The target is a bacterial envelope stress response protein of the Asp23/Gls24 family.

Target sequence: MNDTIAGNLHVANDVLADMVGNAALECYGVVGMAAPNAADGIAKILPASRLRRGVVVTTTEVGVHVELYVVIEYGTNINTVSQNLVDQVTFALSEYARVPLDGVEVHVQGVKVRK

Starting binder: SLDDIETQVRATFTRKDGVSTLTIDMSLENEDGDRAFARAFQRRPGSRVIVTIKAPSEKEELLAEILRQTLHGMGLN

Predicted complex (target, then binder):
Amino acid sequence: MNDTIAGNLHVANDVLADMVGNAALECYGVVGMAAPNAADGIAKILPASRLRRGVVVTTTEVGVHVELYVVIEYGTNINTVSQNLVDQVTFALSEYARVPLDGVEVHVQGVKVRK
Amino acid sequence: SLDDIETQVRATFTRKDGVSTLTIDMSLENEDGDRAFARAFQRRPGSRVIVTIKAPSEKEELLAEILRQTLHGMGLN
Repeated sequence: MNDTIAGNLHVANDVLADMVGNAALECYGVVGMAAPNAADGIAKILPASRLRRGVVVTTTEVGVHVELYVVIEYGTNINTVSQNLVDQVTFALSEYARVPLDGVEVHVQGVKVRK
Repeated sequence: SLDDIETQVRATFTRKDGVSTLTIDMSLENEDGDRAFARAFQRRPGSRVIVTIKAPSEKEELLAEILRQTLHGMGLN
């Protein structure tokens, strides 16, 4: 059924990542997207042209797994921000791909005072 | 002082199979390369935050204070 789409799966995941990255910036408490970062240092907020670098979409046996890398605003509730981000991912998947969501990870790379 | 210590904080919120968990990992490194670690864990939103600290005794109070400030900055406690 989806064999002709297999070569397009990576393109679809990149589009999904871009959509999710843009939507994530609209969530209350999100200051910006950040790259996955195992190195020491202060998380750098990604420019608008590179927001998808803060979103990793992986195909699993169940469906897709989504990882978000963000910087959040000081004083905002991390559980609330994360739940809102999960809702945005769920919405994007329902709009675009109609694939099961295997799981979501929200990685907070930093906490910043906005302004 | 806090200004002389490099602090790294990472948090992971995971939602899978209807279960949500939160882990916050913190490490401190001073100019001499000495390290201390703390982890805060919350089994689900709104539950008690469980804290584990691995640090030399002289750094435990400092790490606990930095963790408390970090949790406050994330809207916890």

Every structure and binding outcome here is a computed prediction, and none has been measured.

Round 1 changes the binder's T to I at position 14, on its first strand, and G to E at position 73, in its helix. T14 rests against target E105, and G73 makes a backbone hydrogen bond with target G75. The pair is predicted to stabilize the complex and becomes the reference, the best design so far and the basis for further substitutions. I14 still meets target E105, while E73 trades the backbone bond for contact with target Y74. Giving that aromatic ring a side chain to lean on may help, though neither substitution is tested alone.

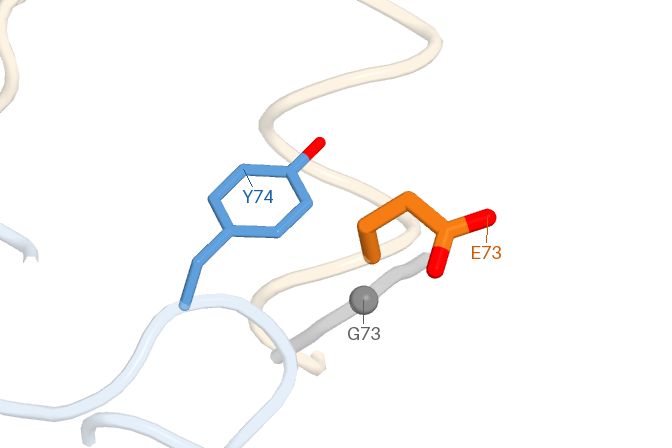
G to E at position 73 near target Y74, with the old binder laid onto the new pose, the old residue gray, the new one orange and the target blue. Throughout, dashed lines are the polar contacts of just the one model drawn; a bond that most other predictions lack is treated as absent in the text.

Round 2 substitutes V to T at position 9, on the first strand, and E to S at position 73. V9 touches target V111, and E73 touches target Y74. Predicted affinity is about the same, so the reference stays. S73 keeps contact with target Y74 and restores the backbone bond to target G75, but T9 finds no lasting partner, and binder Q8 and R10 lose contacts. A gain in the helix may be offsetting a loss on the strand.

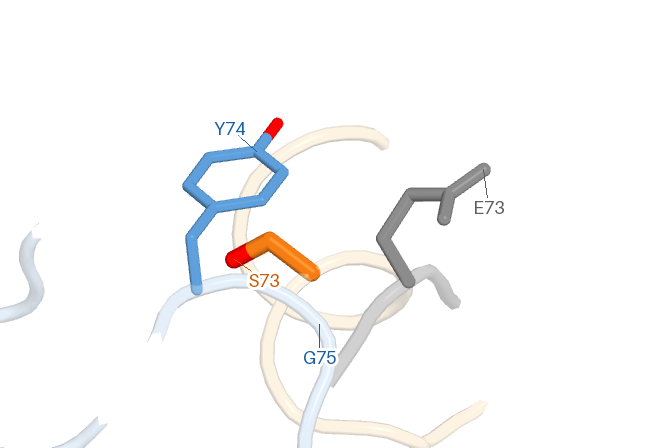
E to S at position 73, with target Y74 and G75.

Round 3 tries E to V at position 6 and E to W at position 73. E6, on the first strand, has no regular contact with the target, while E73 lies against target Y74. The calculation strongly disfavors the pair, which is dropped. The binder can no longer be placed reliably, so there are no new contacts to read. Tryptophan may be too bulky here, or valine may disturb the binder itself.

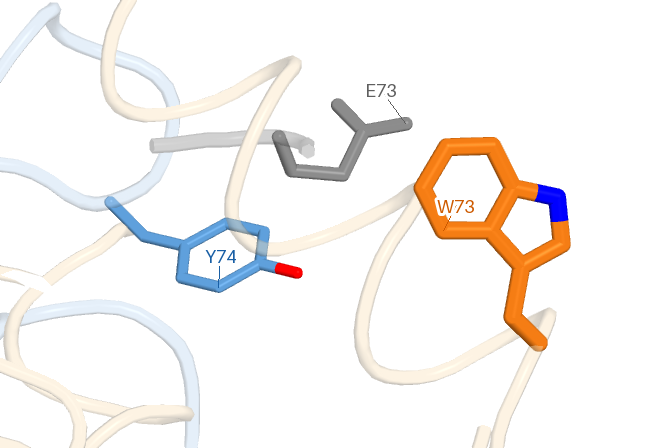
E to W at position 73 near target Y74, with the variant laid onto the earlier design's pose.

Round 4 makes two first-strand substitutions, A to M at position 11 and I to Y at position 14. A11 nestles against target I78 and V108 and bonds to the V108 backbone, and I14 touches target E105. Predicted affinity is far lower, and the reference stands. No dependable binding arrangement emerges. Alanine lets paired strands sit close to neighboring side chains, so a long methionine could pry them apart, although the tyrosine may also be responsible.

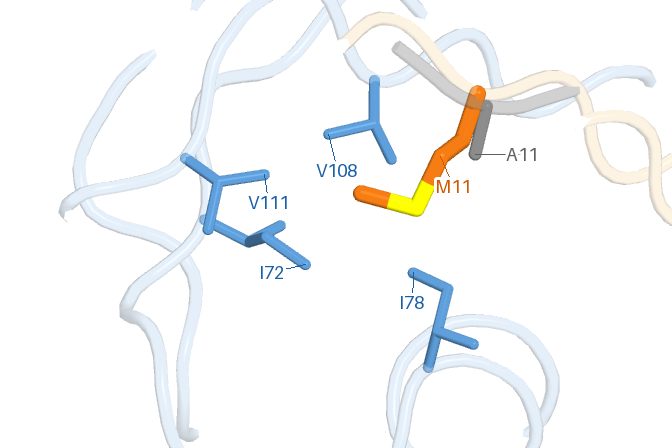
A to M at position 11, with target I72, I78, V108 and V111.

Round 5 changes F to L at position 13, on the first strand, and M to I at position 74, in the helix. F13 lies across S82, Q83 and V86 of a target helix, and M74 reaches target I72, Y74 and I78. The pair is predicted to destabilize the complex and is set aside. L13 keeps the same partners, but I74 retains only target I78. The shorter, branched isoleucine probably lacks methionine's reach, and leucine may fill less space than the ring does.

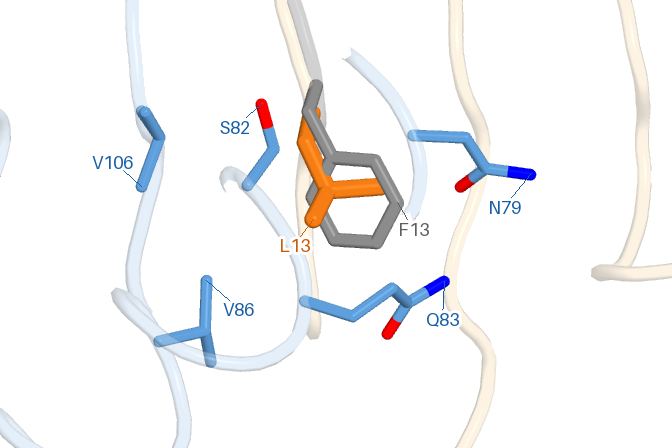
F to L at position 13, with target S82, Q83, V86 and V106.

Round 6 substitutes V to A at position 9 and F to Y at position 13. V9 contacts target V111, while F13 covers target S82, Q83 and V86. Predicted affinity is lower, so neither is kept. A9 only grazes target V108 through V111, binder Q8 and R10 lose hydrogen bonds to a target loop, and Y13 has the same partners as phenylalanine. Lost hydrophobic bulk at position 9 is a plausible cause, as is the cost of accommodating tyrosine's hydroxyl.

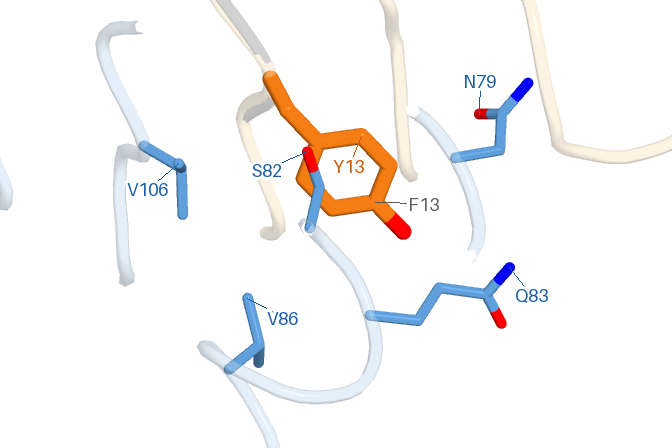
F to Y at position 13, with target S82, Q83, V86 and V106.

Round 7 alters the first strand with T to D at position 12 and R to G at position 15. T12 touches and hydrogen bonds to target H107, and R15 lies on target V86 while pairing with the backbone of target V104. The substitutions are predicted to destabilize the complex greatly and are discarded. D12 preserves the histidine contacts, but G15 keeps only its backbone bond. Glycine removes side-chain packing, and both new residues tend to form strands poorly, which may loosen the pairing.

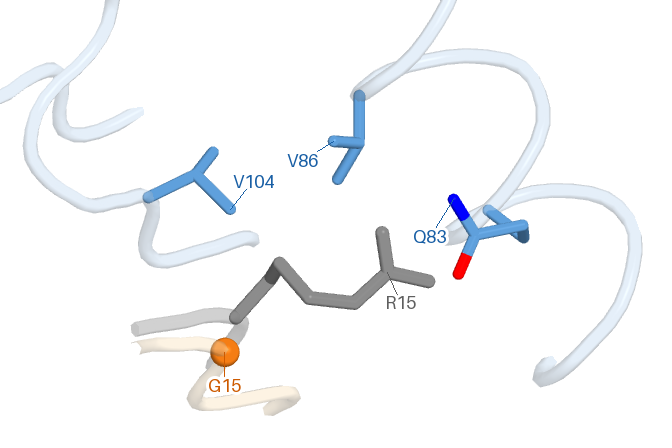
R to G at position 15, with target Q83, V86 and V104.

Round 8 tries V to I at position 9 and R to Q at position 15. The old side chains touch target V111 and V86, respectively. Predicted affinity is higher, and this design becomes the reference. I9 reaches target Y74 as well as V111, and Q15 hydrogen bonds to target Q83 while keeping the backbone pairing. Extra hydrophobic reach and a well-placed amide could each contribute, apparently outweighing some packing lost by binder A11 and F13.

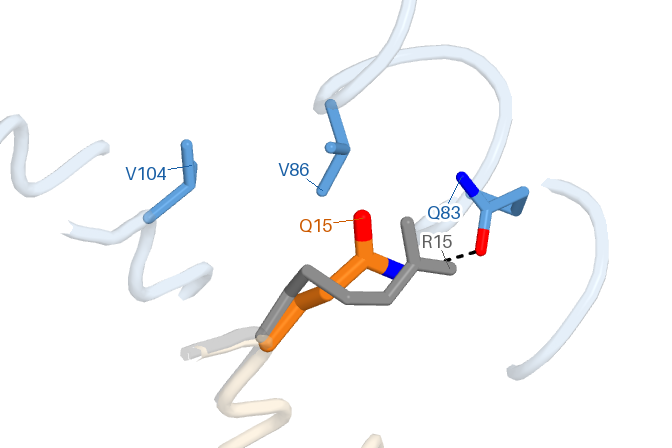
R to Q at position 15, with target Q83, V86 and V104.

Round 9 moves to the second strand, with I to F at position 24 and M to I at position 26. I24 touches target I78, whereas M26 has no persistent target partner. The calculation is roughly indifferent, and the reference is unchanged. F24 still meets target I78, I26 stays out of contact, and binder T12 loses its hydrogen bond to target H107. The larger ring seems to be tolerated without reaching anything new.

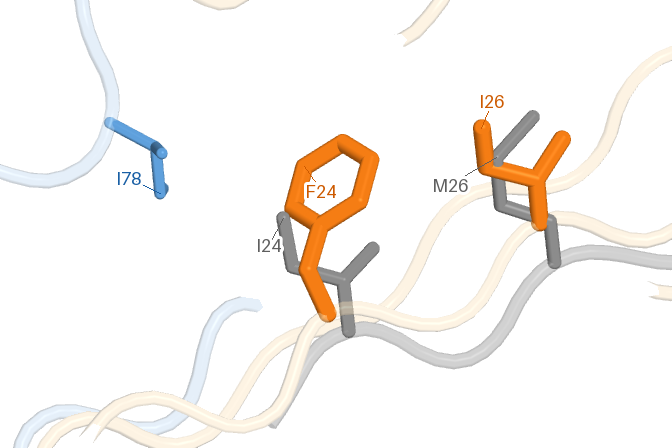
I to F at position 24 and M to I at position 26, with target I78.

Round 10 changes I to T at position 14 and P to A at position 45, in a binder loop. I14 sits against target E105 and P45 against target N79. The pair is disfavored by the calculation and is not carried forward. Both new residues keep those partners, so the contacts do not explain the result. One possibility is that the loop benefits from proline's rigidity.

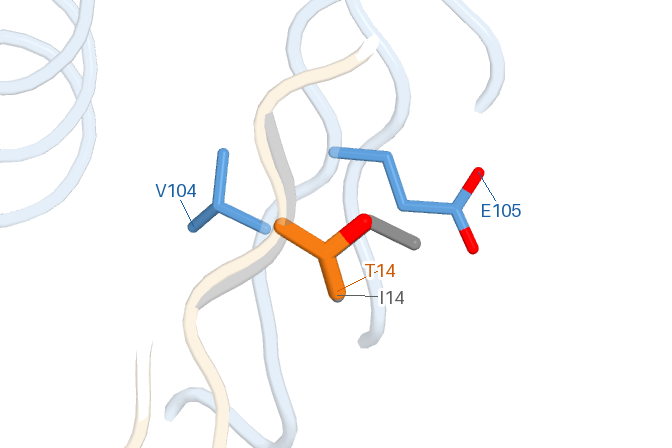
I to T at position 14, with target V104 and E105.

Round 11 substitutes F to Y at position 13 and K to G at position 16, both on the first strand. F13 contacts target S82 and V86, and K16 lies along target D102 and G103, forming a salt bridge with the aspartate. Predicted affinity is lower, and the reference holds. G16 hardly reaches the target, and Y13 gains a hydrogen bond to target Q83 as binder Q15 loses its own. The hydroxyl thus seems to add little, leaving the lost salt bridge uncompensated.

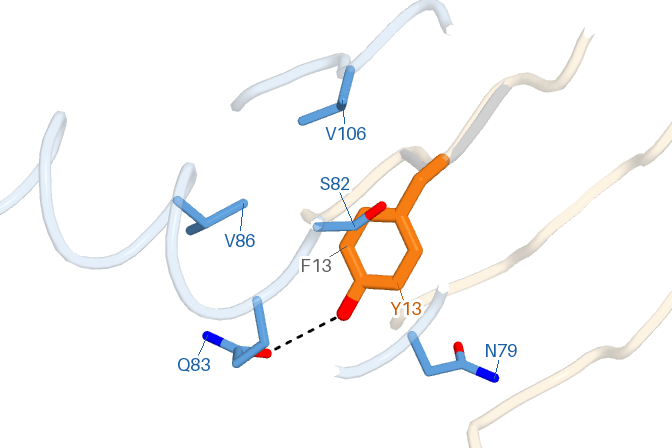
F to Y at position 13, with target N79, S82, Q83 and V86.

Round 12 tries Q to R at position 15 and M to L at position 74. Q15 hydrogen bonds to target Q83, and M74 fits among target I72, Y74, I78 and V111. The pair is predicted to destabilize the complex and is dropped. R15 exchanges that hydrogen bond for contact with target V86, and L74 keeps only target I78. As in round 5, a branched side chain seems a poor stand-in for flexible methionine, though reversing part of round 8 may also matter.

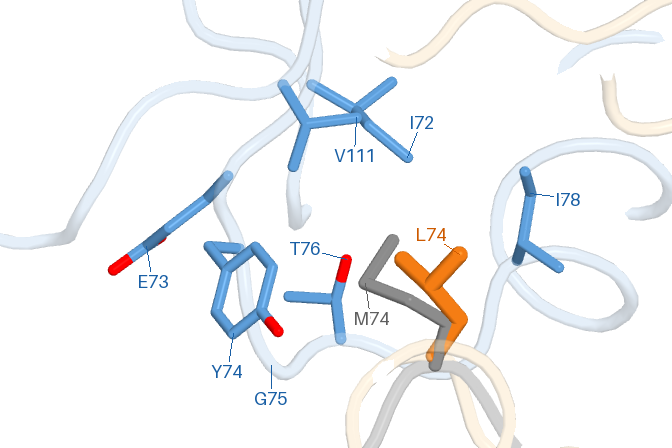
M to L at binder position 74, with target I72, Y74, I78 and V111.

Round 13 changes R to A at position 10, on the first strand, and P to T at position 45. R10 bonds to the backbone of target A39 and rests on target Q109, while P45 touches target N79. Predicted affinity is far lower, so the reference remains. A10 merely brushes target V108, T45 loses regular contact, and binder E73 leaves target Y74. Arginine's long side chain probably tethers a target loop that alanine cannot reach, but losing proline may share the blame.

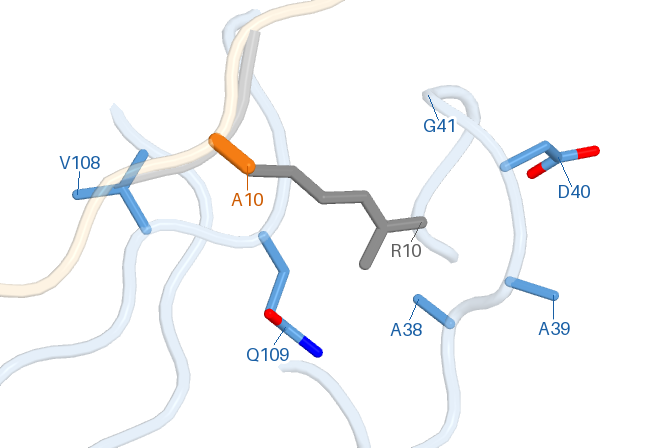
R to A at position 10, with target A38 through G41, V108 and Q109.

Round 14 makes two helix substitutions, T to M at position 70 and E to D at position 73. T70 only skims target Y74, against which E73 rests. The calculation favors the pair, making it the new reference. M70 remains peripheral, whereas D73 both touches target Y74 and hydrogen bonds to it. The shorter side chain may place its carboxylate better for that bond, although methionine could also help by favoring the helix.

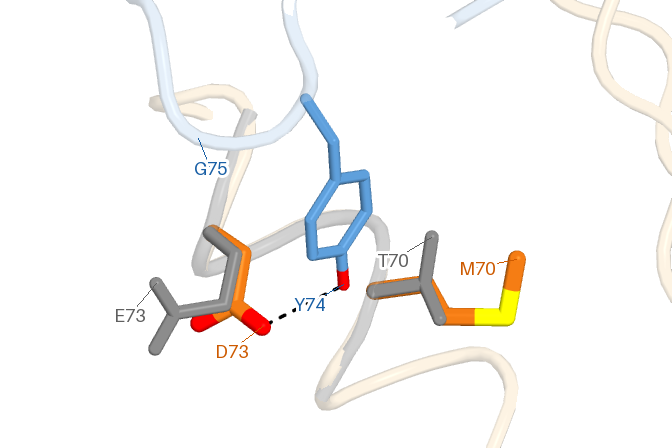
E to D at position 73 and T to M at position 70, with target Y74 and G75.

Round 15 substitutes T to R at position 7 and D to E at position 73. T7, on the first strand, has no consistent target contact, and D73 bonds to target Y74. The pair is predicted to destabilize the complex severely and is discarded. The binder shifts, with E73 now touching target N77 and N79 and bonding to the target backbone at I78 and N79. Binder Q15 loses its bond to target Q83, and binder L22 leaves target I78. Earlier references tolerate glutamate, so R7 may contribute indirectly despite finding no partner.

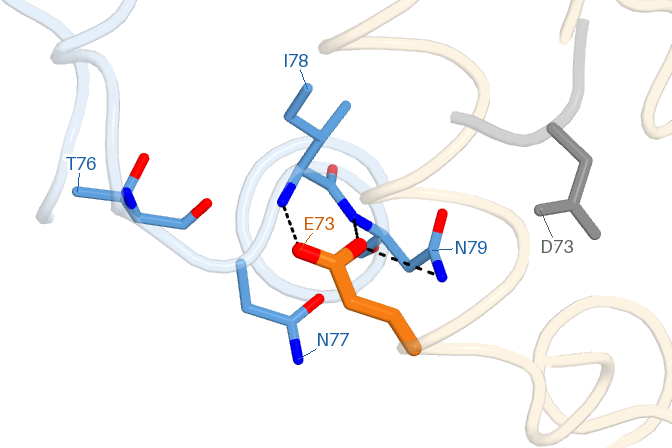
D to E at position 73 near target T76 through N79, with the old binder laid onto the new pose.

Round 16 changes Q to L at position 15 and Q to L at position 42, the latter on the third strand. These glutamines hydrogen bond to target Q83 and N79, respectively. Predicted affinity is lower, and both glutamines stay. L15 touches target V86 and L42 touches target N79, but the side-chain hydrogen bonds are gone, and binder K16 loses packing. These polar target residues appear to prefer amide partners to added hydrophobic surface.

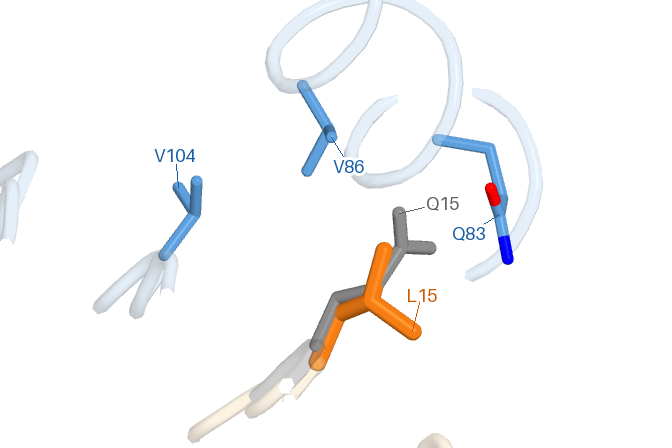
Q to L at position 15, with target Q83, V86 and V104.

Round 17 tries I to T at position 14 and F to V at position 41. I14 touches target E105, and F41, on the third strand, makes no sustained contact. Predicted affinity is essentially unchanged, and the reference is retained. T14 keeps the same partner, V41 gains none, and binder M74 picks up target I72, Y74 and V111. Threonine thus looks acceptable at position 14, hinting that rounds 1 and 10 owe more to their other substitutions.

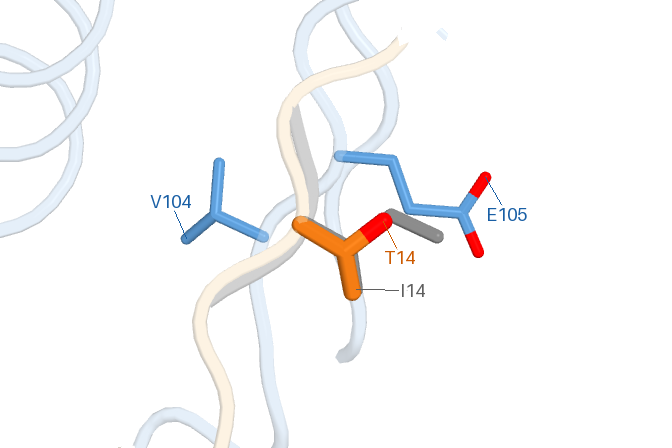
I to T at position 14, beside target V104 and E105.

The best design overall comes from round 14, and its predicted affinity is far higher than that of the starting binder. It carries I9, I14, Q15, M70 and D73, and its interface is modelled with confidence.

Final binder: SLDDIETQIRATFIQKDGVSTLTIDMSLENEDGDRAFARAFQRRPGSRVIVTIKAPSEKEELLAEILRQMLHDMGLN

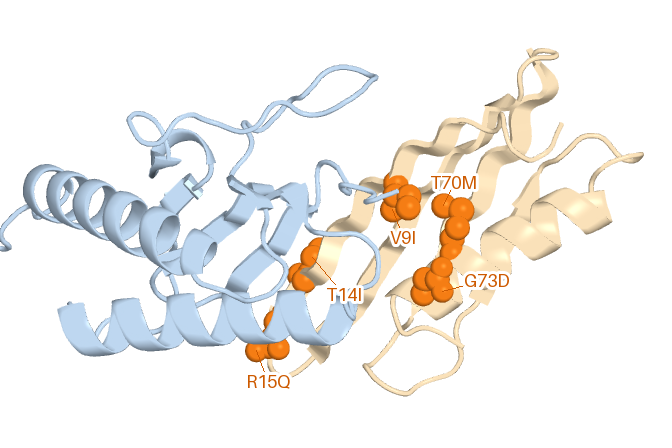
The final complex, with the target pale blue, the binder pale orange and side chains that differ from the start shown as orange spheres.

The predictions favor a binder whose first strand pairs with a target strand, through backbone bonds from positions 11, 13 and 15 to target V108, V106 and V104. Along that strand they favor a hydrophobic isoleucine at 9 for target Y74 and V111, a long arginine at 10 for the target loop at A39 and G41, a small alanine at 11, and phenylalanine at 13 against target S82 and V86. Glutamine at 15 suits target Q83, and lysine at 16 complements target D102. Position 14 appears to accept either isoleucine or threonine, both good strand formers.

Away from that strand, the favored design surrounds target I78 with binder L22, I24 and M74, offers target N79 an amide at position 42, and gives target Y74 a short hydrogen-bond acceptor at position 73.

The calculation disfavors designs with glycine at 15 or 16, alanine at 9 or 10, much larger side chains at 11, 14 or 73, or branched replacements for M74. The same holds for designs that replace F13 or P45, swap the bonding glutamines for leucine, or carry arginine at 7 or aspartate at 12. Because every round changes two residues together, each of these single-position preferences remains an inference.